# Side-chain swaps in a minibinder against a DNA-binding ferritin family protein

The target was a DNA-binding ferritin family protein (oxidative damage protectant).

Target sequence: MDAKTQYQTELKRSEQEHHQPTAGAMIGHVTANLWLHQLKIEQVRLFAKGPVSLFMDQYGLRWQNQEESFFQQLNQALVSENELVPTTTEQLIEFSMLAEDGAKKYLDGSEQLFDLLHDFDTQLLFITRAIKLAQVADHYGEAELLIKLASWIKKQIALGQRFLGHELNEGLYNEEDDDE

Starting binder sequence: RRRRAVGLSLREFLDRLFEIMEEFVRRFGAEGAAYSYRILRILFNVIVRLARRRDLSAAEFRRRVRREVDEKLSGYSEEIRRFIRDRMDRMLS

Predicted complex (target, then binder):
């Protein structure tokens, strides 16, 4: 069987698994989000002005490096469970759920940083679902990595929100409704 | 101060979108499978972006979501657009 035929078989399997989400398919969304978020962090590192420029000088590269580390470990976990791994930019863009916007580089630094924190919070949506799917499938190595990732992300949200002078959930998905 | 238009938690919102997409694939078979991820991405990104707007009333949020989703789905068949519109209206109500 030649490589072209094997790749076409992979693409058909990927399509089916993304429509009936398995642990592997959900982790593919998680890894694509990690990949895209590193690029968004780079944009903020390069263009944020004021106090956020110093925050990103201290923490921005650490964020990128940590997300790259989880990206690589989750990819290896997918291989270890004989699950599909998105490996081309076309596949990674297709599976990512984060939004890119080049114009954001000209926003105030605090708005740029907050956008990254909101992206972290969005990533938690997919990570939480992936943990449940991995646990049901008895893929405990995947679940362990995902739990560590979730814990790390929550710490970064807390760090960034404190820097911005925000309450922990201010402007994020779990913020309490004021007009009850 | 205005709230999320659907009154759902973040987890419930994501669960609802995945449910819509599962129904979509069951209804449209192979055509559904070919488009479902792109449609999911459109729905998620429109709703998340507009939910971050603090200046929108609940009614304005729902109106803009409906308008932008309909625009972004303009290249799909009327049957697909109607299916998604009906499910989105129920989710946003």
């Amino acid at each position: 069987m030649d490589a072209k035929t094997q790749y076409q078989t992979e693409l058909k399997r990927s399509e089916q698994e993304h429509h009936q989400p398995t642990a592997g398919a959900m982790i593919g969304h998680v890894t694509a989000n990690l990949w895209l978020h590193q690029l968004k962090i780079e944009q903020v590192r390069l263009f944020a002005k004021g106090p956020v420029s110093l925050f990103m000088d201290q923490y921005g590269l650490r964020w990128q490096n940590q997300e790259e580390s989880f990206f690589q470990q989750l990819n290896q976990a997918l291989v270890s469970e004989n699950e599909l791994v998105p490996t081309t930019t076309e596949q990674l863009i297709e599976f990512s759920m984060l939004a890119e916007d080049g114009a954001k580089k000209y926003l105030d630094g605090s708005e740029q940083l907050f956008d990254l924190l909101h992206d972290f919070d969005t990533q938690l949506l997919f990570i939480t679902r992936a943990i449940k799917l991995a646990q049901v499938a008895d893929h405990y190595g995947e679940a362990e990595l995902l739990i560590k990732l979730a814990s790390w992300i929550k710490k970064q949200i807390a760090l960034g929100q404190r820097f911005l002078g925000h309450e922990l959930n201010e402007g994020l998905y779990n913020e309490e409704d004021d007009d009850e | 101060r205005r709230r999320r238009a659907v009154g759902l938690s973040l987890r419930e919102f994501l669960d609802r979108l995945f449910e819509i997409m599962e129904e979509f694939v069951r209804r449209f078979g192979a055509e559904g499978a070919a488009y479902s991820y792109r449609i999911l991405r459109i729905l998620f990104n429109v709703i998340v972006r507009l939910a971050r707007r603090r200046d929108l009333s609940a009614a304005e949020f729902r109106r803009r979501v409906r308008r932008e989703v309909d625009e972004k789905l303009s290249g799909y068949s009327e049957e697909i657009r109607r299916f998604i519109r009906d499910r989105m209206d129920r989710m946003l109500s």

All structures and changes in binding described here were predicted, not measured.

## Trial 1: N45→L

Carrying N45→L, the binder formed a stronger predicted interaction with the target than the starting design did. The asparagine, on helix 2, had only grazed target M97 and A99, whereas leucine packed against M97 and L98. A nonpolar side chain probably suited this hydrophobic loop better than an amide. Although binder A33 lost a backbone hydrogen bond to target H19, the variant became the parent sequence, the best design so far and the basis for further swaps.

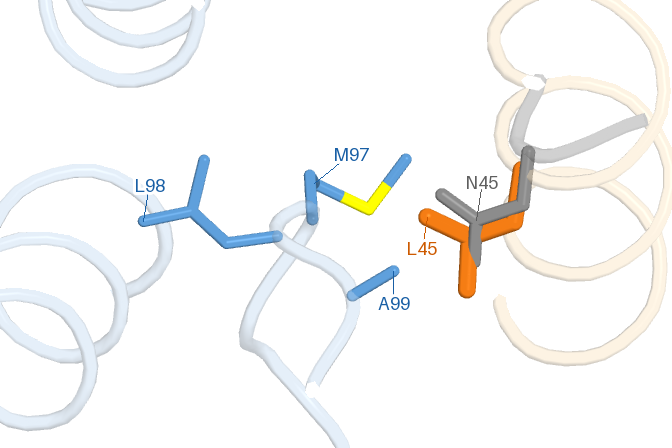
N45→L, with the old side chain in gray, the new one in orange, and target M97, L98 and A99 in blue. Only one of the repeated predictions is pictured each time, with dashes for its possible hydrogen bonds; a bond that most other predictions lack is treated as absent in the text.

## Trial 2: R41→S

Given R41→S, predicted binding dropped sharply. In the parent sequence, this helix 2 arginine lay against target M97 and hydrogen-bonded to the backbone of target S96. Serine was probably too short to do the same, though the variant could not be placed reliably enough to check. Arginine was retained.

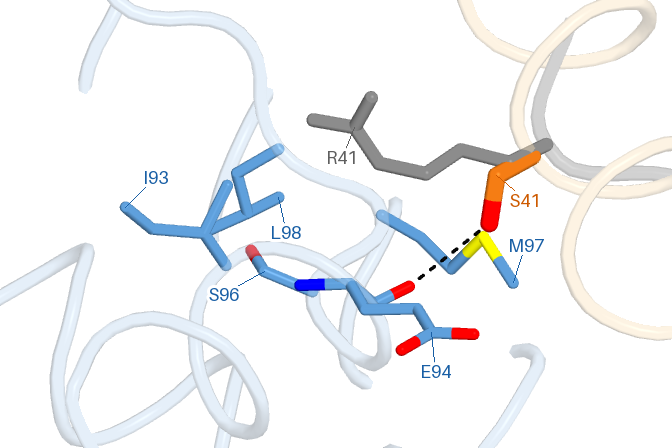
R41→S beside target I93, S96, M97 and L98.

## Trial 3: F18→W

F18→W, on helix 1, had essentially no effect on modelled binding. Tryptophan kept the phenylalanine's contacts with target M26 and R129 and added P21, while binder L14 and L45 lost touch with target R129 and L98, respectively. The larger ring seemed to fit without a net benefit, and it was not adopted.

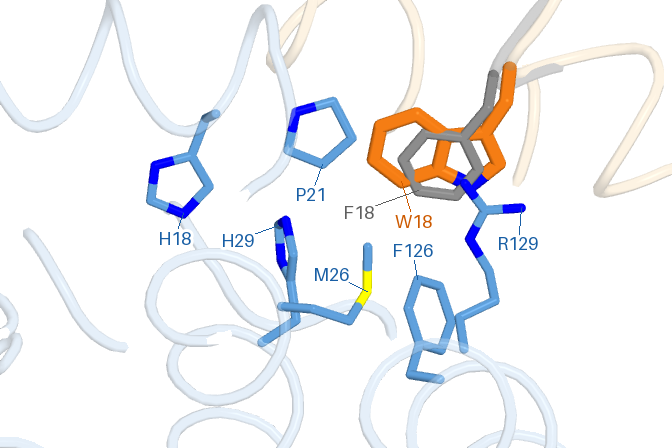
F18→W among target P21, M26, F126 and R129.

## Trial 4: R4→K

With R4→K present, the binder's predicted hold on the target stayed about the same. The arginine, in the binder's N-terminal loop, had formed a salt bridge with target E180, while lysine only brushed target D177. An ion pair between two chain ends may have been too mobile to contribute much. The parent sequence stood.

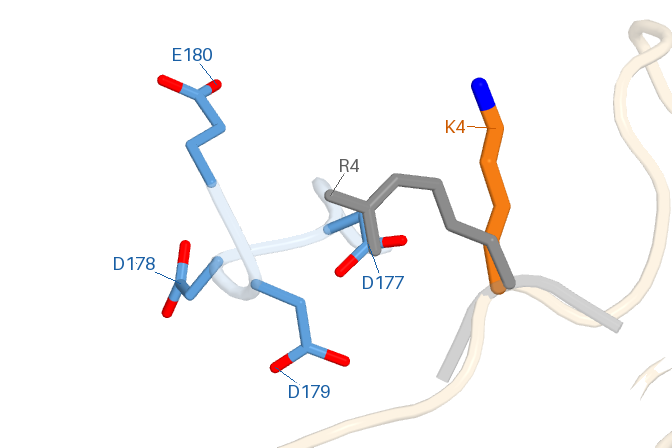
R4→K near target D177, D178, D179 and E180.

## Trial 5: V25→M

Compared with the parent sequence, V25→M produced roughly equivalent computed binding. Both valine and methionine rested against target H19 from this helix 1 position. The longer, more flexible side chain found no additional partner, and the swap was not kept.

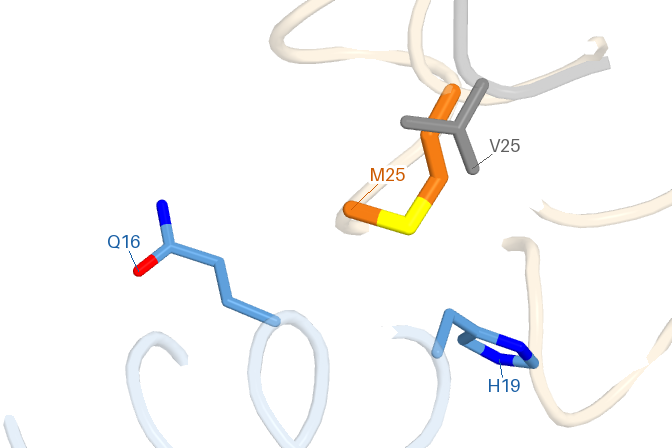
V25→M next to target Q16 and H19.

## Trial 6: F44→Y

The binder carrying F44→Y was predicted to interact far more weakly than the parent sequence. Phenylalanine had projected from helix 2 into a largely nonpolar patch formed by target M97, T122, L125 and F126. No dependable bound arrangement emerged for the variant, but burying a hydroxyl there without a hydrogen-bond partner would plausibly be costly. The swap was dropped.

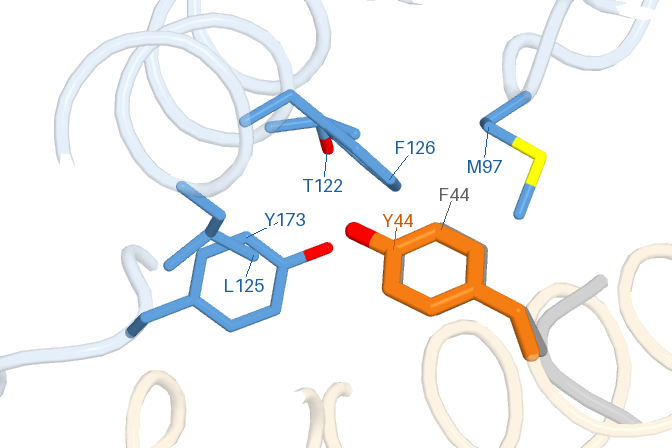
F44→Y with target M97, T122, L125 and F126.

## Trial 7: F18→V

Modelled binding fell with F18→V. Where phenylalanine had packed against target M26 and R129, valine lost M26 and scarcely reached R129. Binder L45 also came away from target M97. Since tryptophan had been tolerated, the likely problem was too little reach, and phenylalanine stayed.

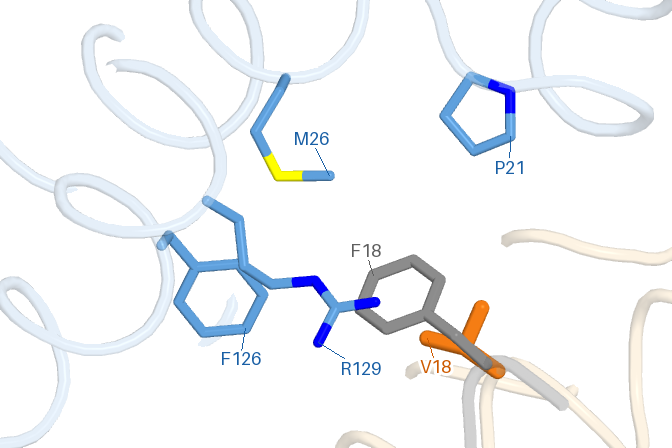
F18→V facing target P21, M26, F126 and R129.

## Trial 8: R52→V

R52→V, on helix 2, was unfavorable for predicted binding. Valine preserved the contact with target H118 but gave up the salt bridge to target D115. It also removed a positive charge from the vicinity of target K104, yet that relief apparently did not repay the lost ion pair. The parent sequence kept its arginine.

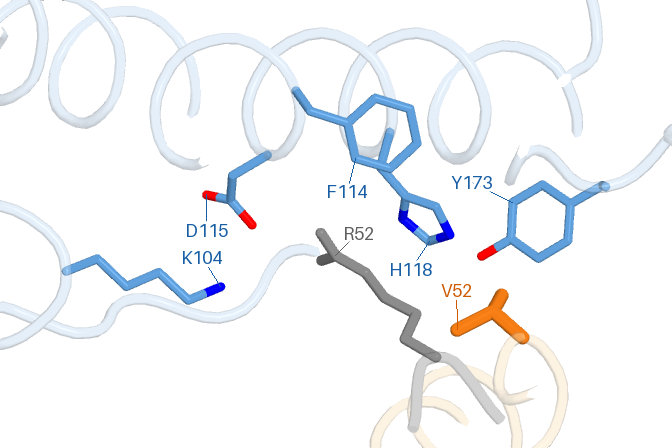
R52→V alongside target K104, D115 and H118.

## Trial 9: R41→E

With R41→E in place, the binder's hold was expected to loosen greatly. Glutamate could not donate the hydrogen bond that arginine had made to the backbone of target S96, and its negative charge may have been unwelcome near target E94. This remained an inference, because the variant's position on the target was uncertain. It was set aside.

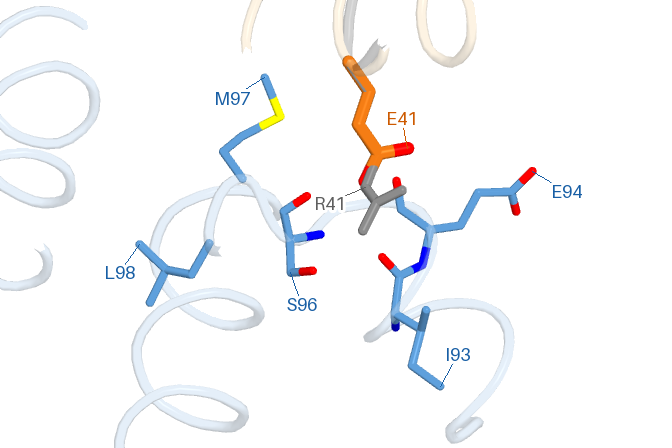
R41→E, with the variant laid onto the parent sequence's pose, near target E94, S96 and M97.

## Trial 10: R4→H

R4→H produced predicted binding comparable to that of the parent sequence. Histidine made no lasting contact with the target, so the salt bridge to target E180 again disappeared at no evident cost. As with lysine, this suggested that the loop position carried little of the interface. The swap was not taken forward.

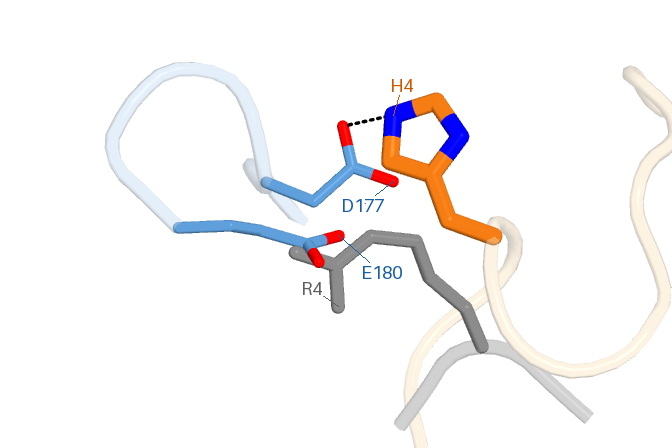
R4→H, with the old binder laid onto the new pose, near target D177 and E180.

## Trial 11: A33→L

Carrying A33→L, the binder formed a modelled interaction that roughly matched that of the parent sequence. Alanine, on helix 2, had skimmed target E15 and H19, and leucine packed against both as well as Q16. Extra hydrocarbon may have been worth little against such polar neighbors. Alanine remained.

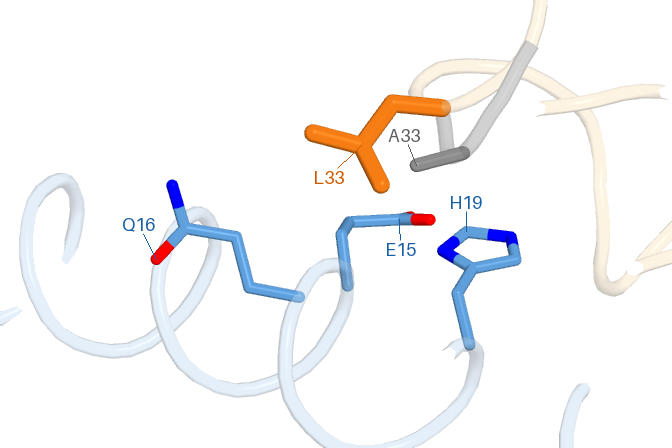
A33→L beside target E15, Q16 and H19.

## Trial 12: L40→W

Given L40→W, computed binding dropped. Leucine, on helix 2, had made only light contact with target M97, whereas tryptophan pressed against H29, M97 and F126. Binder L14 meanwhile lost its packing with target L125. The bulky ring may have disturbed the surrounding fit, though the contacts did not clearly explain the decline. The swap was rejected.

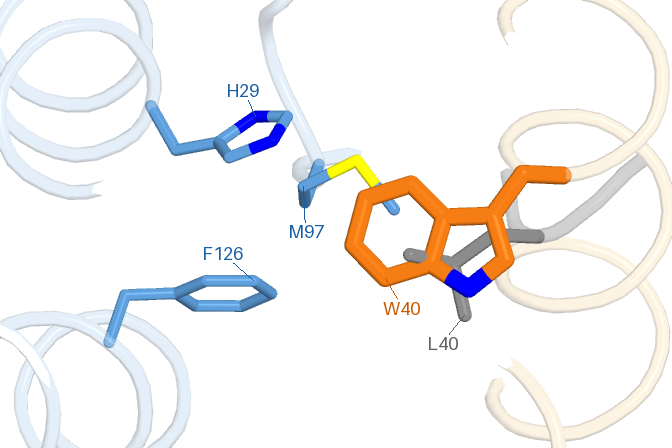
L40→W among target H29, M97 and F126.

## Trial 13: S36→R

S36→R, on helix 2, was strongly favorable for predicted binding. Serine had hardly reached target H19, but arginine lay along target H18 and hydrogen-bonded to its backbone. Binder Y37 also gained packing with target H29, and binder R41 a hydrogen bond to the backbone of target L98, while binder R38 lost a salt bridge to target E94. A long hydrogen-bond donor probably spanned a gap that serine could not. This variant became the parent sequence.

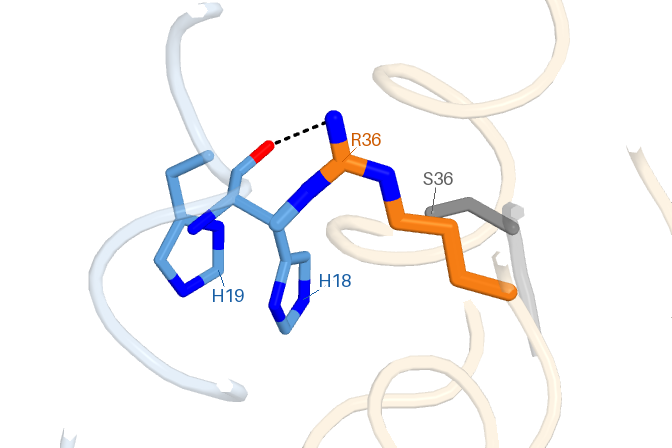
S36→R next to target H18 and H19.

## Trial 14: R41→T

With R41→T present, the binder's modelled hold loosened greatly. In the new parent sequence, arginine hydrogen-bonded to the backbones of target I93, S96 and L98 and to the S96 side chain. Threonine still touched target M97 but made none of those bonds. Together with serine and glutamate, it pointed to arginine's reach and multiple donors as the features that mattered. Arginine stayed.

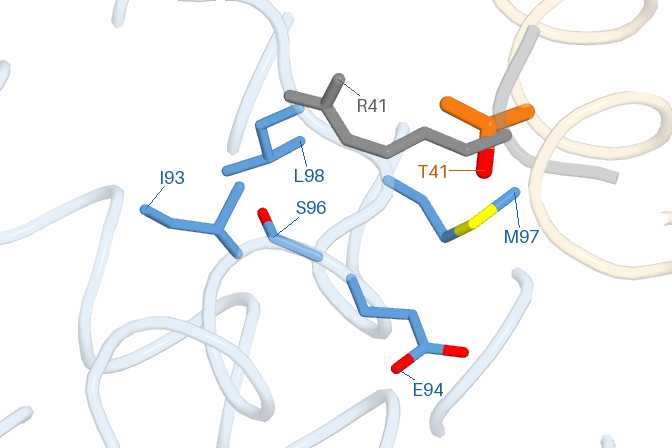
R41→T with target I93, S96, M97 and L98.

## Trial 15: A51→Y

Compared with the parent sequence, A51→Y produced tighter predicted binding. Alanine, late in helix 2, had no persistent partner, while tyrosine packed against target Y173. The aromatic pairing plausibly extended the interface. Elsewhere, binder F18 gained contact with target P21, and binder E22 with target H19 and Q20. The swap joined the parent sequence.

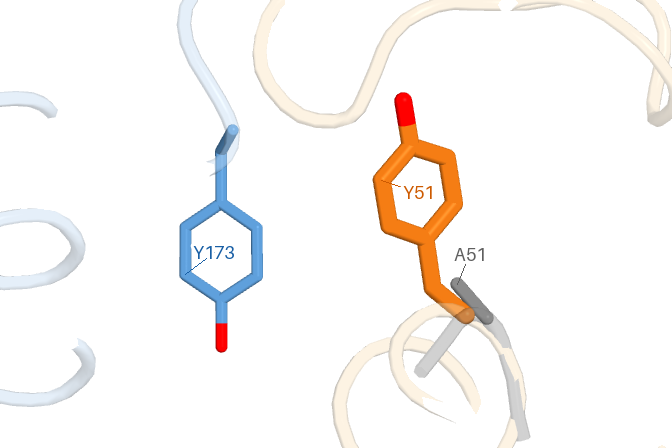
A51→Y beside target Y173.

## Trial 16: R54→K

The binder carrying R54→K was computed to interact about as strongly as the parent sequence. From this loop position, lysine kept the contact with target G171 and added a salt bridge to target E175. The bridge between binder R38 and target E94, which had reappeared in the parent sequence, was lost, perhaps offsetting the gain. The swap was not kept.

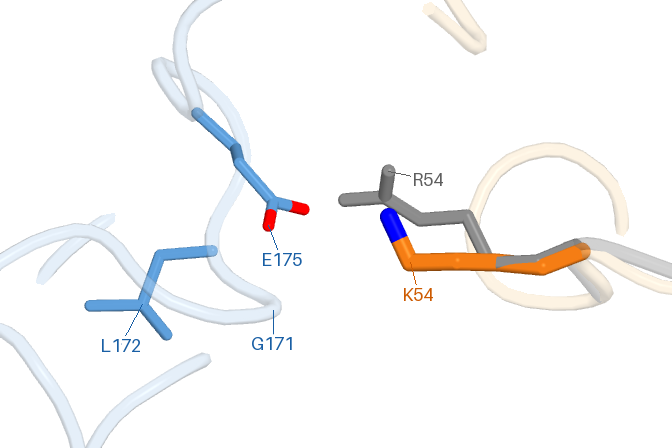
R54→K near target G171, L172 and E175.

## Trial 17: F18→I

Predicted binding stayed about level with F18→I. Isoleucine gave up target M26 but still packed against P21 and R129. Being one carbon larger than valine may have given it enough reach, although the two were tried in different parent sequences. An aromatic ring appeared unnecessary, but with nothing gained, phenylalanine remained.

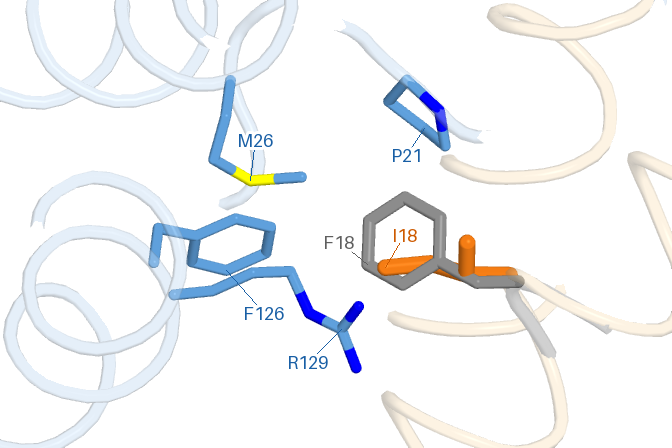
F18→I among target P21, M26, F126 and R129.

## Trial 18: F44→Y

F44→Y, repeated in the updated parent sequence, was strongly unfavorable for modelled binding. Tyrosine kept contact with target M97, T122 and F126 but lost L125, and the binder shifted on the target. Binder L14, F18 and E22 lost their packing with target R129, P21 and Q20, respectively. The patch seemed unable to accept the hydroxyl without displacing the binder, and the swap was discarded.

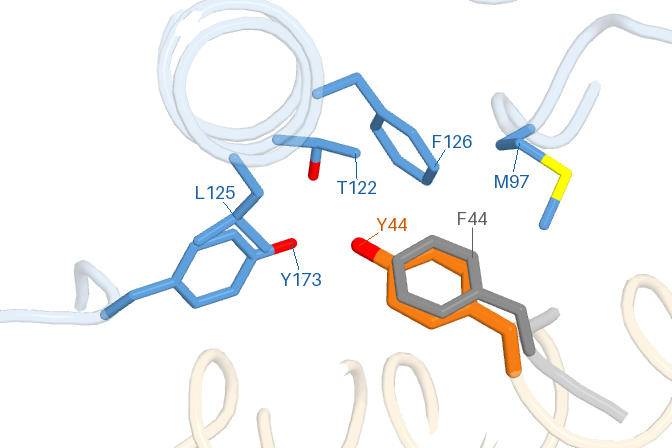
F44→Y with target M97, T122, L125, F126 and Y173.

## The final design and what the target wanted

The best design came from trial 15 and carried N45→L/S36→R/A51→Y. Its predicted binding was far stronger than that of the starting design, and its interface was modelled with confidence.

Final binder sequence: RRRRAVGLSLREFLDRLFEIMEEFVRRFGAEGAAYRYRILRILFLVIVRLYRRRDLSAAEFRRRVRREVDEKLSGYSEEIRRFIRDRMDRMLS

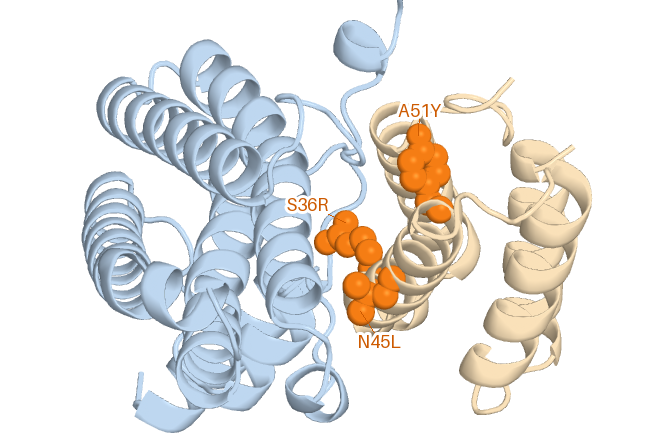
The whole final complex, with the target in pale blue, the binder in pale orange and the side chains of N45→L/S36→R/A51→Y as orange spheres.

The predictions favored an interface centered on binder helix 2. Position 41 called for arginine, hydrogen-bonding to the target backbone around S96, and position 44 for phenylalanine, seated among target M97, T122, L125 and F126. Leucine at binder position 45 suited the hydrophobic target loop from M97 to A99.

Around that core, they favored tyrosine at binder position 51 against target Y173, and arginine at 52 paired with target D115. Arginine at binder position 36 supplied a long donor for a target loop, engaging H18 when introduced and E17 in the final model. On binder helix 1, position 18 appeared to need a hydrophobic side chain large enough to reach target R129, with phenylalanine, tryptophan and isoleucine all serving.

The predictions argued against short or acidic residues at binder position 41, a ring hydroxyl at 44, tryptophan at 40, and valine at 18 or 52. The swaps tried at 4, 25, 33 and 54 made little difference to predicted binding, even where they added contacts.